The target is a tetratricopeptide repeat protein from Alteromonadales.

Target sequence: MDIHDQIEQYCEQGNDLNDEDDFLGAIAIWQKALDLIVDPNEDWNEVLWLKVSIGDSFYMTDEYEKSLDSLLDALNYPEANENAFIHFRIGQCYYQLGDKGSSKNSLLKAYMLSGKEIFEGHEEGLFFYDFLSSVINL

Starting antibody Fv, numbered sequentially along each chain: VH: QVQLVQSGAEVKKPGASVKVSCKGSGYASRGAVIHWVRQAPGQRLEWIGEIYVYILLTRYNQKFKGRVTLTVDISASTAYMELSSLRSEDTAVYYCARIASPRNPEDIWGQGTLVTVSS VL: DVVMTQSPLSLPVTPGEPASISCRSSQSLVALDGTIKLNWYLQKPGQSPQLLIYGASNRFSGVPDRFSGSGSGTDFTLKISRVEAEDVGVYYCMQNKNFQLTFGQGTKVEIK

Here is the predicted structure of the unmutated complex.
């Protein structure tokens, strides 16, 4: 089996596990995909996708520090800084960790990128929109 | 009601851009993926790319990378495909779709959007 | 890239008779989890594709039981036990094992 095919199949298998709410299983399989990537600069889109997906699943298991670490690392890749979801989830991680200052900054970045729709389109988003609104005039 | 409704036909000149919309439902689902596929006259279906709606990340057919951008507005339940630097060989019907797999048997196609590129 | 090859490319049929369409992939479509990543579609004239079979052998909701799919690995078959006039159109196999979807050339089924 070609190594790129194996990476893609691990991504798909992790998606299936994640859709069944087996978040830890999804993370483990996606980590296998990451381990097969030889040149993360050439395959940056795959690495970005994997780190965001892993970070999101850590969030779903209340592993907010691990979620934050994966998502912050994802920001080092092309196009990531313009992705409203990454900043939104980072802001949620900071909030859950008790760092409301950093939470506000990240949530504001998500708002600047996509407006209220990033909050309306995601689970618990309106709670975080209300939080942001309470500390910044939107 | 689960259906995908696309924007209307477009006529463009070479070098222009086109943006096709795809309105649907269920875009708030964590597992939602929207595919884009085209069919030139008399040709087979050709995959353009996909967008993982919840995390706002995309994958593209390398043939189109650099010319195609997929986006979504989750709260409006609308996906978009923008194709730039149009050429005559881009004349095709463009579809958005949700594609069935063994673990997710949902399969829904938009009605198609004819894009004609002529001088 | 996974190349999908259909045969025949043209299939004239008489209503009431069986029809069979073959699809071959350049790579196995069996995923690591054991599922088979092959779909069959019908595109009627002027319409978007309609799913008939997913996972090589599973009939999609609402598809008549005269349609059946079989195969594993690289060789797949769609059968129509008794062709009806409404079955005319172009049939495509499609793989979704890797992120990039690829389609066969199509098999045009028409009444002779």
């Amino acid at each position: 089996m070609d190594i790129h095919d194996q990476i893609e199949q691990y991504c798909e298998q992790g998606n299936d596990l994640n859709d069944e709410d087996d978040f830890l299983g999804a993370i483990a399989i996606w980590q296998k995909a990451l381990d097969l990537i030889v040149d993360p600069n050439e395959d940056w889109n795959e690495v970005l996708w994997l780190k965001v997906s892993i970070g999101d699943s850590f969030y779903m298991t209340d592993e907010y520090e691990k979620s934050l670490d994966s998502l912050l690392d994802a920001l080092n890749y092309p196009e990531a800084n313009e992705n409203a979801f990454i900043h939104f989830r980072i802001g949620q991680c900071y909030y859950q960790l008790g760092d409301k200052g950093s939470s506000k900054n990240s949530l504001l970045k998500a708002y600047m990128l996509s407006g209220k729709e990033i909050f309306e389109g995601h689970e618990e988003g309106l709670f975080f929109y209300d939080f942001l609104s309470s500390v910044i005039n939107l | 009601q689960v259906q995908l409704v696309q924007s209307g036909a477009e006529v463009k000149k070479p070098g222009a851009s086109v943006k096709v919309s795809c309105k649907g439902s269920g875009y708030a689902s964590r597992g939602a993926v929207i595919h884009w596929v085209r069919q030139a006259p008399g040709q087979r279906l050709e995959w353009i790319g996909e967008i993982y709606v919840y995390i706002l990340l995309t994958r593209y057919n390398q043939k189109f990378k650099g010319r195609v951008t997929l986006t979504v507005d989750i709260s409006a339940s609308t996906a978009y495909m923008e194709l730039s630097s149009l050429r005559s060989e881009d004349t095709a019907v463009y579809y958005c779709a949700r594609i069935a797999s063994p673990r997710n048997p949902e399969d829904i196609w938009g009605q198609g959007t004819l894009v004609t590129v002529s001088s | 890239d996974v190349v999908m090859t259909q045969s025949p490319l043209s299939l004239p049929v008489t209503p009431g008779e069986p029809a069979s369409i073959s699809c071959r992939s350049s790579q196995s479509l069996v995923a690591l989890d054991g599922t088979i990543k092959l779909n069959w579609y019908l595109q009627k004239p002027g319409q978007s594709p309609q799913l008939l079979i997913y996972g090589a052998s599973n009939r999609f909701s609402g598809v008549p039981d005269r349609f059946s799919g079989s195969g594993s690995g690289t060789d797949f078959t769609l059968k129509i036990s008794r062709v009806e006039a409404e079955d005319v159109g172009v049939y495509y196999c499609m793989q979704n094992k890797n992120f990039q979807l690829t389609f066969g050339q199509g098999t045009k089924v028409e009444i002779k």

All structures and binding outcomes described here are computed predictions, and none has been measured.

## Variant 1: heavy A28H

With heavy A28H, the binder is predicted to grip the target about as well as the starting design does. Neither alanine nor histidine makes a lasting target contact from this CDR-H1 position. Light N98 gains packing against target E8, to no evident benefit, and the starting design stands.

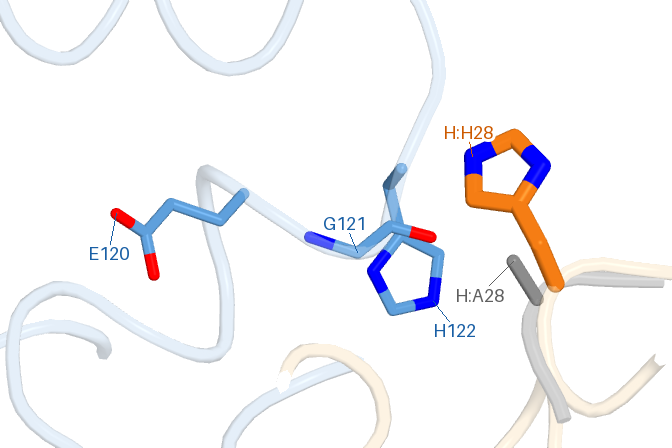
Heavy A28H with target E120, G121 and H122, showing the old side chain in gray, the new one in orange and the target residues in blue. These views use one predicted model apiece and draw its polar contacts as dashes; the text goes by what most predictions agree on, which may be fewer bonds.

## Variant 2: heavy S101R

This variant carries heavy S101R and outperforms the starting design in predicted binding. Serine at this CDR-H3 position has no stable partner, whereas the long, positively charged arginine forms salt bridges with D16 and D19 on an acidic target helix. These appear to outweigh the bridges lost between heavy R59 and target E8 and between heavy R103 and target D16. The replacement is carried forward.

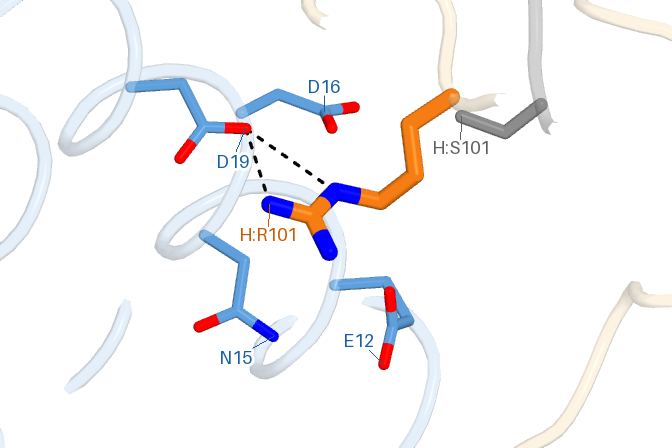
Heavy S101R with target E12, N15, D16 and D19.

## Variant 3: light Q27S

The light Q27S variant is expected to bind on par with the best design so far. The CDR-L1 glutamine only grazes target D5, so little is given up when the shorter serine loses touch with it. Light K97 picks up a salt bridge to that same aspartate. The replacement is not kept.

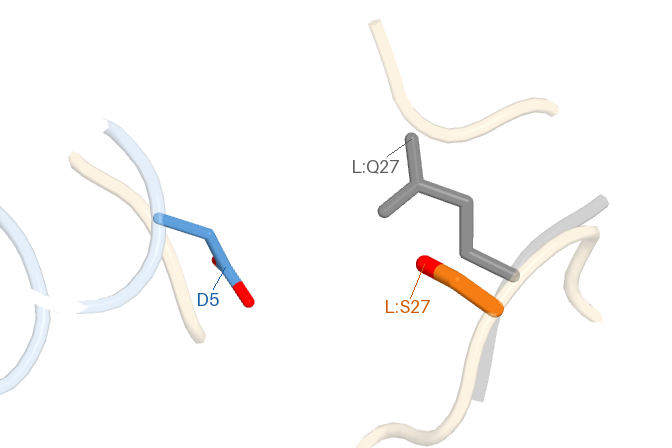
Light Q27S with target D5.

## Variant 4: heavy R103K

Set against the best design so far, the heavy R103K variant binds about the same in the model. Lysine preserves this CDR-H3 residue's packing and salt bridge with target E20 and adds packing against target D16. The two long, positive side chains seem interchangeable here, and arginine stays.

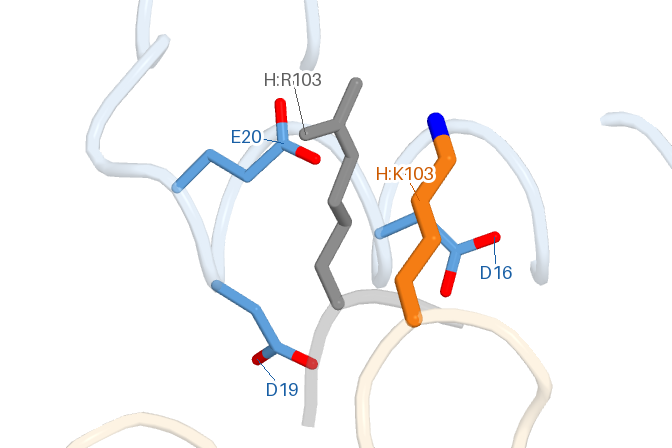
Heavy R103K with target D16, D19 and E20.

## Variant 5: light K97F

With light K97F, the binder is predicted to grip the target better. The CDR-L3 lysine rests against target Q9 alone. Phenylalanine lies against target M1, D5 and Q9, and a backbone hydrogen bond to Q9 appears.

Other contacts rearrange. Heavy R59 regains its bridge to target E8, and light Q27 takes over from light N98 in hydrogen bonding to target D5, while heavy Y52 and light F99 lose hydrogen bonds. The likeliest source of the gain is the broad ring covering the start of the target helix, which suggests that packing can be worth more than charge even near acidic residues. The replacement is carried forward.

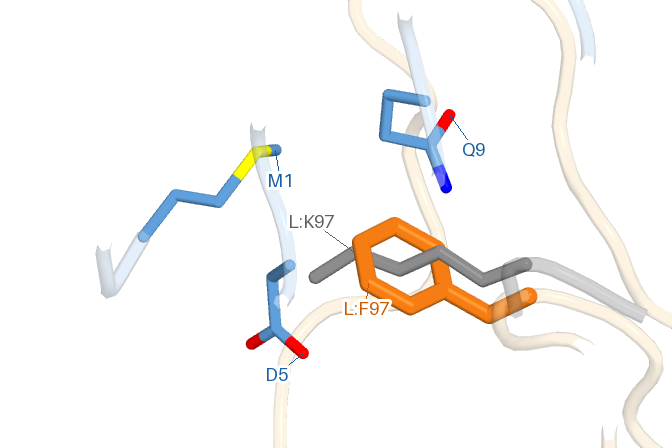
Light K97F with target M1, D5 and Q9.

## Variant 6: heavy L56Q and heavy R101N

This variant carries heavy L56Q and heavy R101N and matches the best design so far in predicted binding. In CDR-H2, glutamine keeps the backbone hydrogen bond to target N83 but loses leucine's packing against target F85. In CDR-H3, asparagine gives up the bridges to target D16 and D19 and only brushes target E12.

CDR-H1 may make up the difference: heavy S29 hydrogen bonds to target D19, heavy R30 meets target F23, and heavy G31 makes a backbone hydrogen bond with target N15. The arginine therefore looks helpful without being indispensable. Neither replacement is kept.

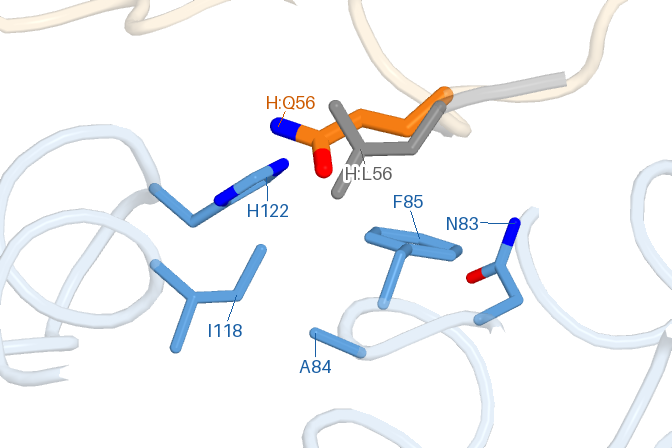
Heavy L56Q with target N83, A84, F85, I118 and H122.

## Variant 7: heavy L57I

The heavy L57I variant is expected to bind on par with the best design so far. Both isomers sit against target L48, W49 and V52, so this hydrophobic patch seems to accept either branching pattern from CDR-H2. Heavy R103 loses its bridge to target E20 at no apparent cost. Leucine stays.

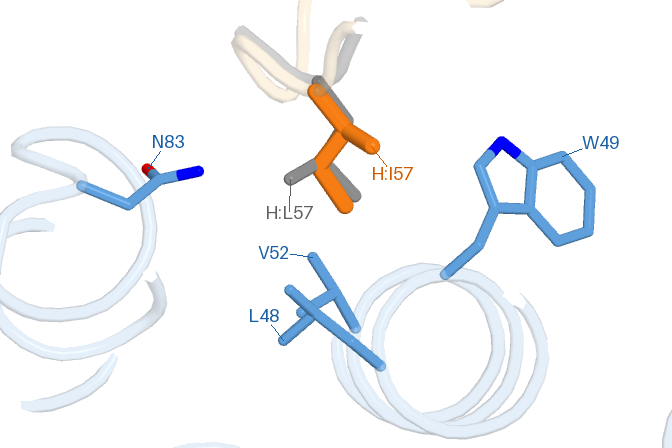
Heavy L57I with target L48, W49, V52 and N83.

## Variant 8: light A31R and light N98H

Compared with the best design so far, the variant with light A31R and light N98H is predicted to bind far more weakly. Alanine in CDR-L1 and asparagine in CDR-L3 only skim target Q9 and E8, respectively. The new arginine forms a salt bridge with target D16, and the histidine packs against and hydrogen bonds to target D5.

However, light F97 loses its packing against target M1 and D5, and light Q27 loses its hydrogen bond to D5. Attractive new contacts may thus displace more valuable ones, although neither replacement can be blamed alone. Both are dropped.

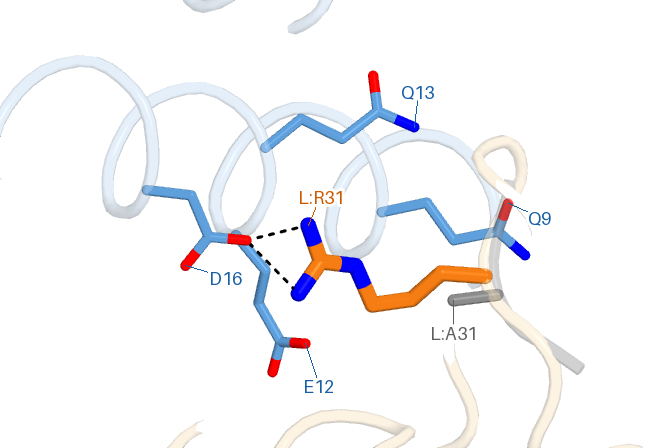
Light A31R with target Q9, E12, Q13 and D16.

## Variant 9: heavy R101W

With heavy R101W, the binder's predicted grip is worse. The bulky, neutral tryptophan cannot form arginine's bridges to target D16 and D19, and it makes only glancing contact with target E12. The bridge from heavy R103 to target E20 also goes. The CDR-H1 contacts that accompany asparagine in variant 6 do not appear, which may explain why losing arginine is costly this time. Arginine stays.

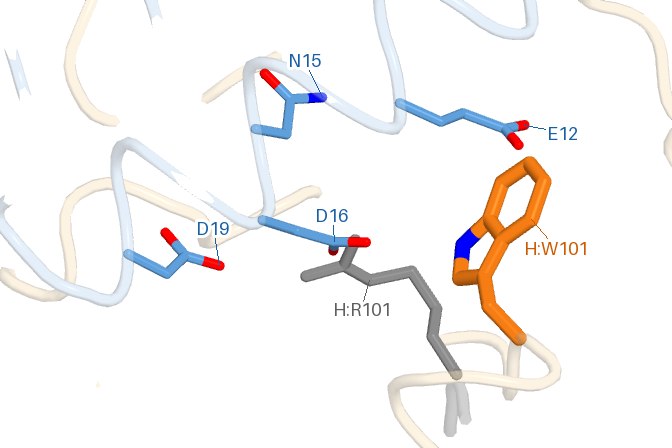
Heavy R101W with target E12, N15, D16 and D19.

## Variant 10: heavy Y54L and heavy T58L

This variant carries heavy Y54L and heavy T58L, both in CDR-H2, and underperforms the best design so far in predicted binding. Tyrosine packs against target F85 and H122, with a hydrogen bond to target R89 and a backbone hydrogen bond to H122. Leucine retains only the H122 packing. Heavy position 58 hardly reaches target N45 before or after, so losing the tyrosine's ring and hydroxyl is the likelier cause, though it is not tested alone. Neither replacement is kept.

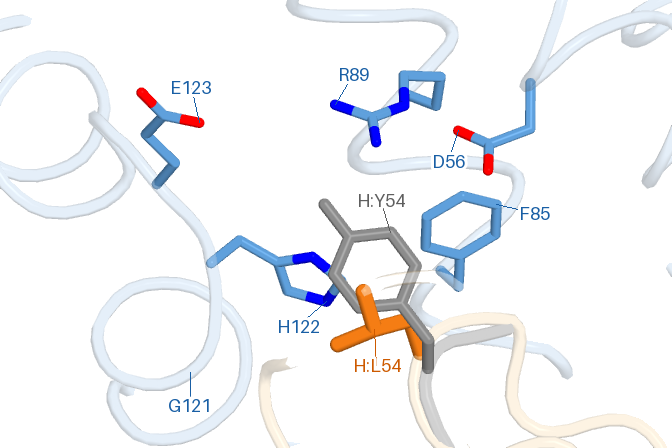
Heavy Y54L with target F85, R89, H122 and nearby residues.

## Variant 11: heavy R103Q

The heavy R103Q variant is expected to bind about as well as the best design so far. Glutamine keeps the packing against target D16 but, lacking a charge, loses the bridge to target E20. Together with variant 7, this suggests that the bridge contributes little. Arginine stays.

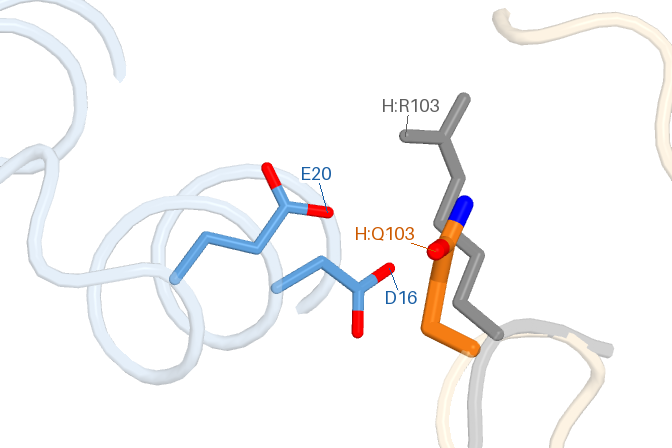
Heavy R103Q with target D16 and E20.

## Variant 12: heavy R59Q and light L32Y

Against the best design so far, the variant with heavy R59Q and light L32Y binds far more weakly in the model. In CDR-H2, glutamine exchanges a salt bridge with target E8 for a faint contact with target N45. In CDR-L1, leucine fits against target M1, Q9 and Y10, whereas the larger tyrosine lies against M1 and Q6 and makes a backbone hydrogen bond with target D5. Light F97 also loses hold of target M1. Both the missing charge and the shifted packing could contribute, and both replacements are dropped.

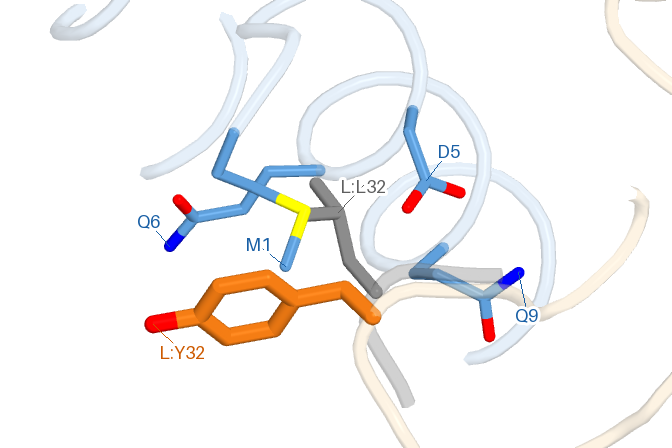
Light L32Y with target M1, D5, Q6 and Q9, the old binder being overlaid on the new pose.

## Variant 13: heavy T58F and light F99N

With heavy T58F and light F99N, the binder is predicted to hold the target less well. Heavy position 58 again only grazes target N45. In CDR-L3, phenylalanine packs against target E8, while the smaller asparagine scarcely reaches target E8 and E12. Lost packing is a plausible cause, but both variants that enlarge heavy T58 fare worse, so a cost there cannot be excluded. Neither replacement is kept.

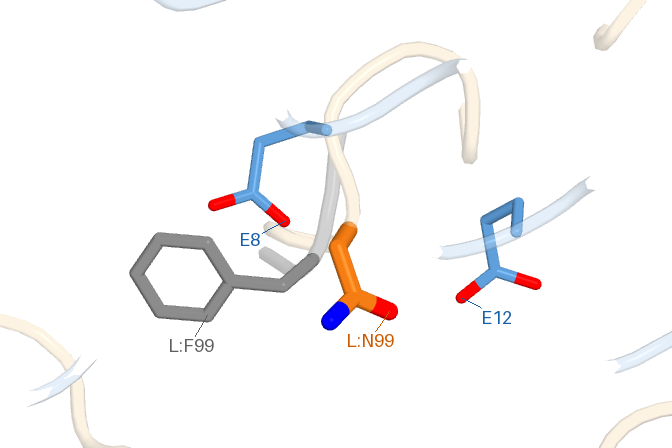
Light F99N with target E8 and E12.

## Variant 14: heavy I55V and light L32Y

This variant carries heavy I55V and light L32Y and falls far short of the best design so far in predicted binding. The shorter valine in CDR-H2 keeps the contacts with target V52, N83 and F85 but no longer reaches target W49. Tyrosine again leaves target Q9 and Y10 for Q6, and heavy R59 switches its bridge from target E8 to E46. Light L32Y accompanies a large loss here and in variant 12, making it the main suspect, although it is never tried alone. Both replacements are dropped.

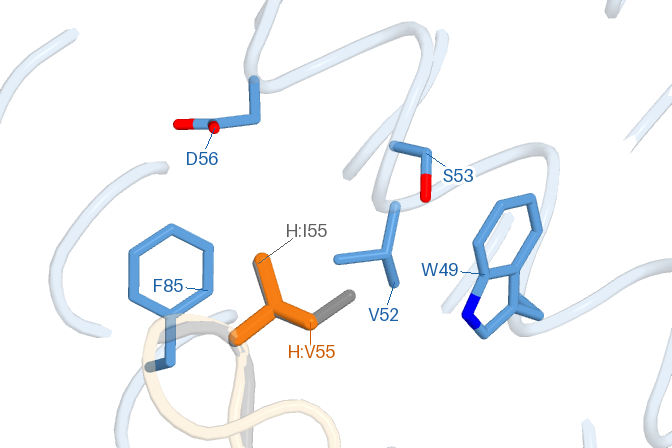
Heavy I55V with target W49, V52, S53, D56 and F85.

## Variant 15: heavy Y52A and light N98K

The variant with heavy Y52A and light N98K is expected to bind more strongly than the best design so far. Alanine in CDR-H2 still touches target W49, as tyrosine does. In CDR-L3, where asparagine only skims target E8, lysine packs against it and forms salt bridges with target D5 and E8.

Heavy R59 gives up its bridge to target E8 and settles against target W49, perhaps using room freed by the tyrosine. Backbone hydrogen bonds also form between heavy T58 and target N45 and between light F99 and target E8. Lysine's match to the acidic pair is an appealing explanation, but the effects of the replacements cannot be separated. Both are carried forward.

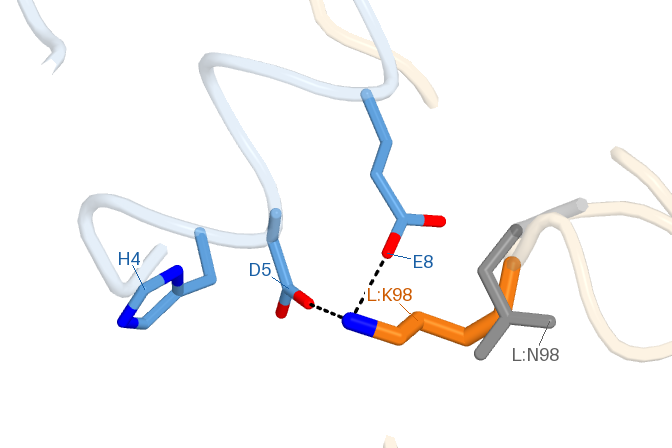
Light N98K with target H4, D5 and E8.

## The final design and what the predictions favor

The best design overall is variant 15, which combines heavy Y52A and S101R with light K97F and N98K. It is predicted to bind far better than the starting design, and its interface is modelled with confidence.

Final sequences: VH: QVQLVQSGAEVKKPGASVKVSCKGSGYASRGAVIHWVRQAPGQRLEWIGEIAVYILLTRYNQKFKGRVTLTVDISASTAYMELSSLRSEDTAVYYCARIARPRNPEDIWGQGTLVTVSS VL: DVVMTQSPLSLPVTPGEPASISCRSSQSLVALDGTIKLNWYLQKPGQSPQLLIYGASNRFSGVPDRFSGSGSGTDFTLKISRVEAEDVGVYYCMQNFKFQLTFGQGTKVEIK

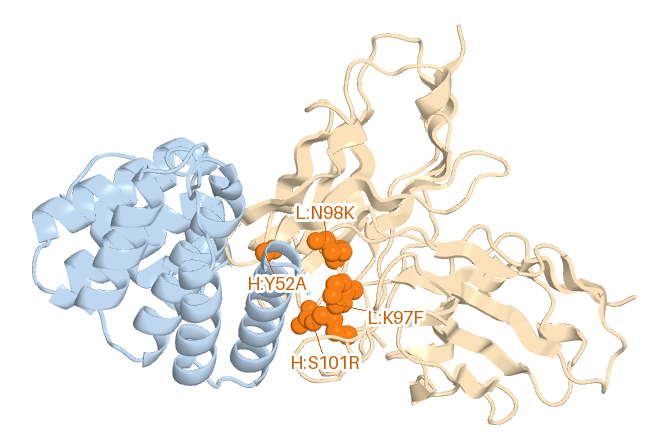
The whole final complex, with the target in pale blue, the binder in pale orange and the side chains that differ from the start as orange spheres.

The predictions favor long, positive side chains facing the target's acidic N-terminal helix: arginine at heavy 101 for target D16 and D19 and, in combination with alanine at heavy 52, lysine at light 98 for target D5 and E8. Placement seems to matter more than total charge, since heavy 103 tolerates glutamine and light 97 does better with phenylalanine. The same end of the target favors nonpolar cover, from light L32 and F97 around target M1 and Q9 and from light F99 against target E8.

CDR-H2 supplies the other main part of the interface. The favored pattern is tyrosine at heavy 54 against target F85, R89 and H122, with aliphatic side chains at heavy 55 and 57 on the patch formed by target L48, W49, V52 and F85. Heavy R30 also bridges to target D56, though no variant tests its importance.

The predictions argue against tryptophan at heavy 101. Less certainly, because the evidence comes from paired replacements, they disfavor tyrosine at light 32, removing the rings at heavy 54 or light 99 while enlarging heavy 58, and combining light A31R with N98H. A new contact is best judged together with the packing it displaces.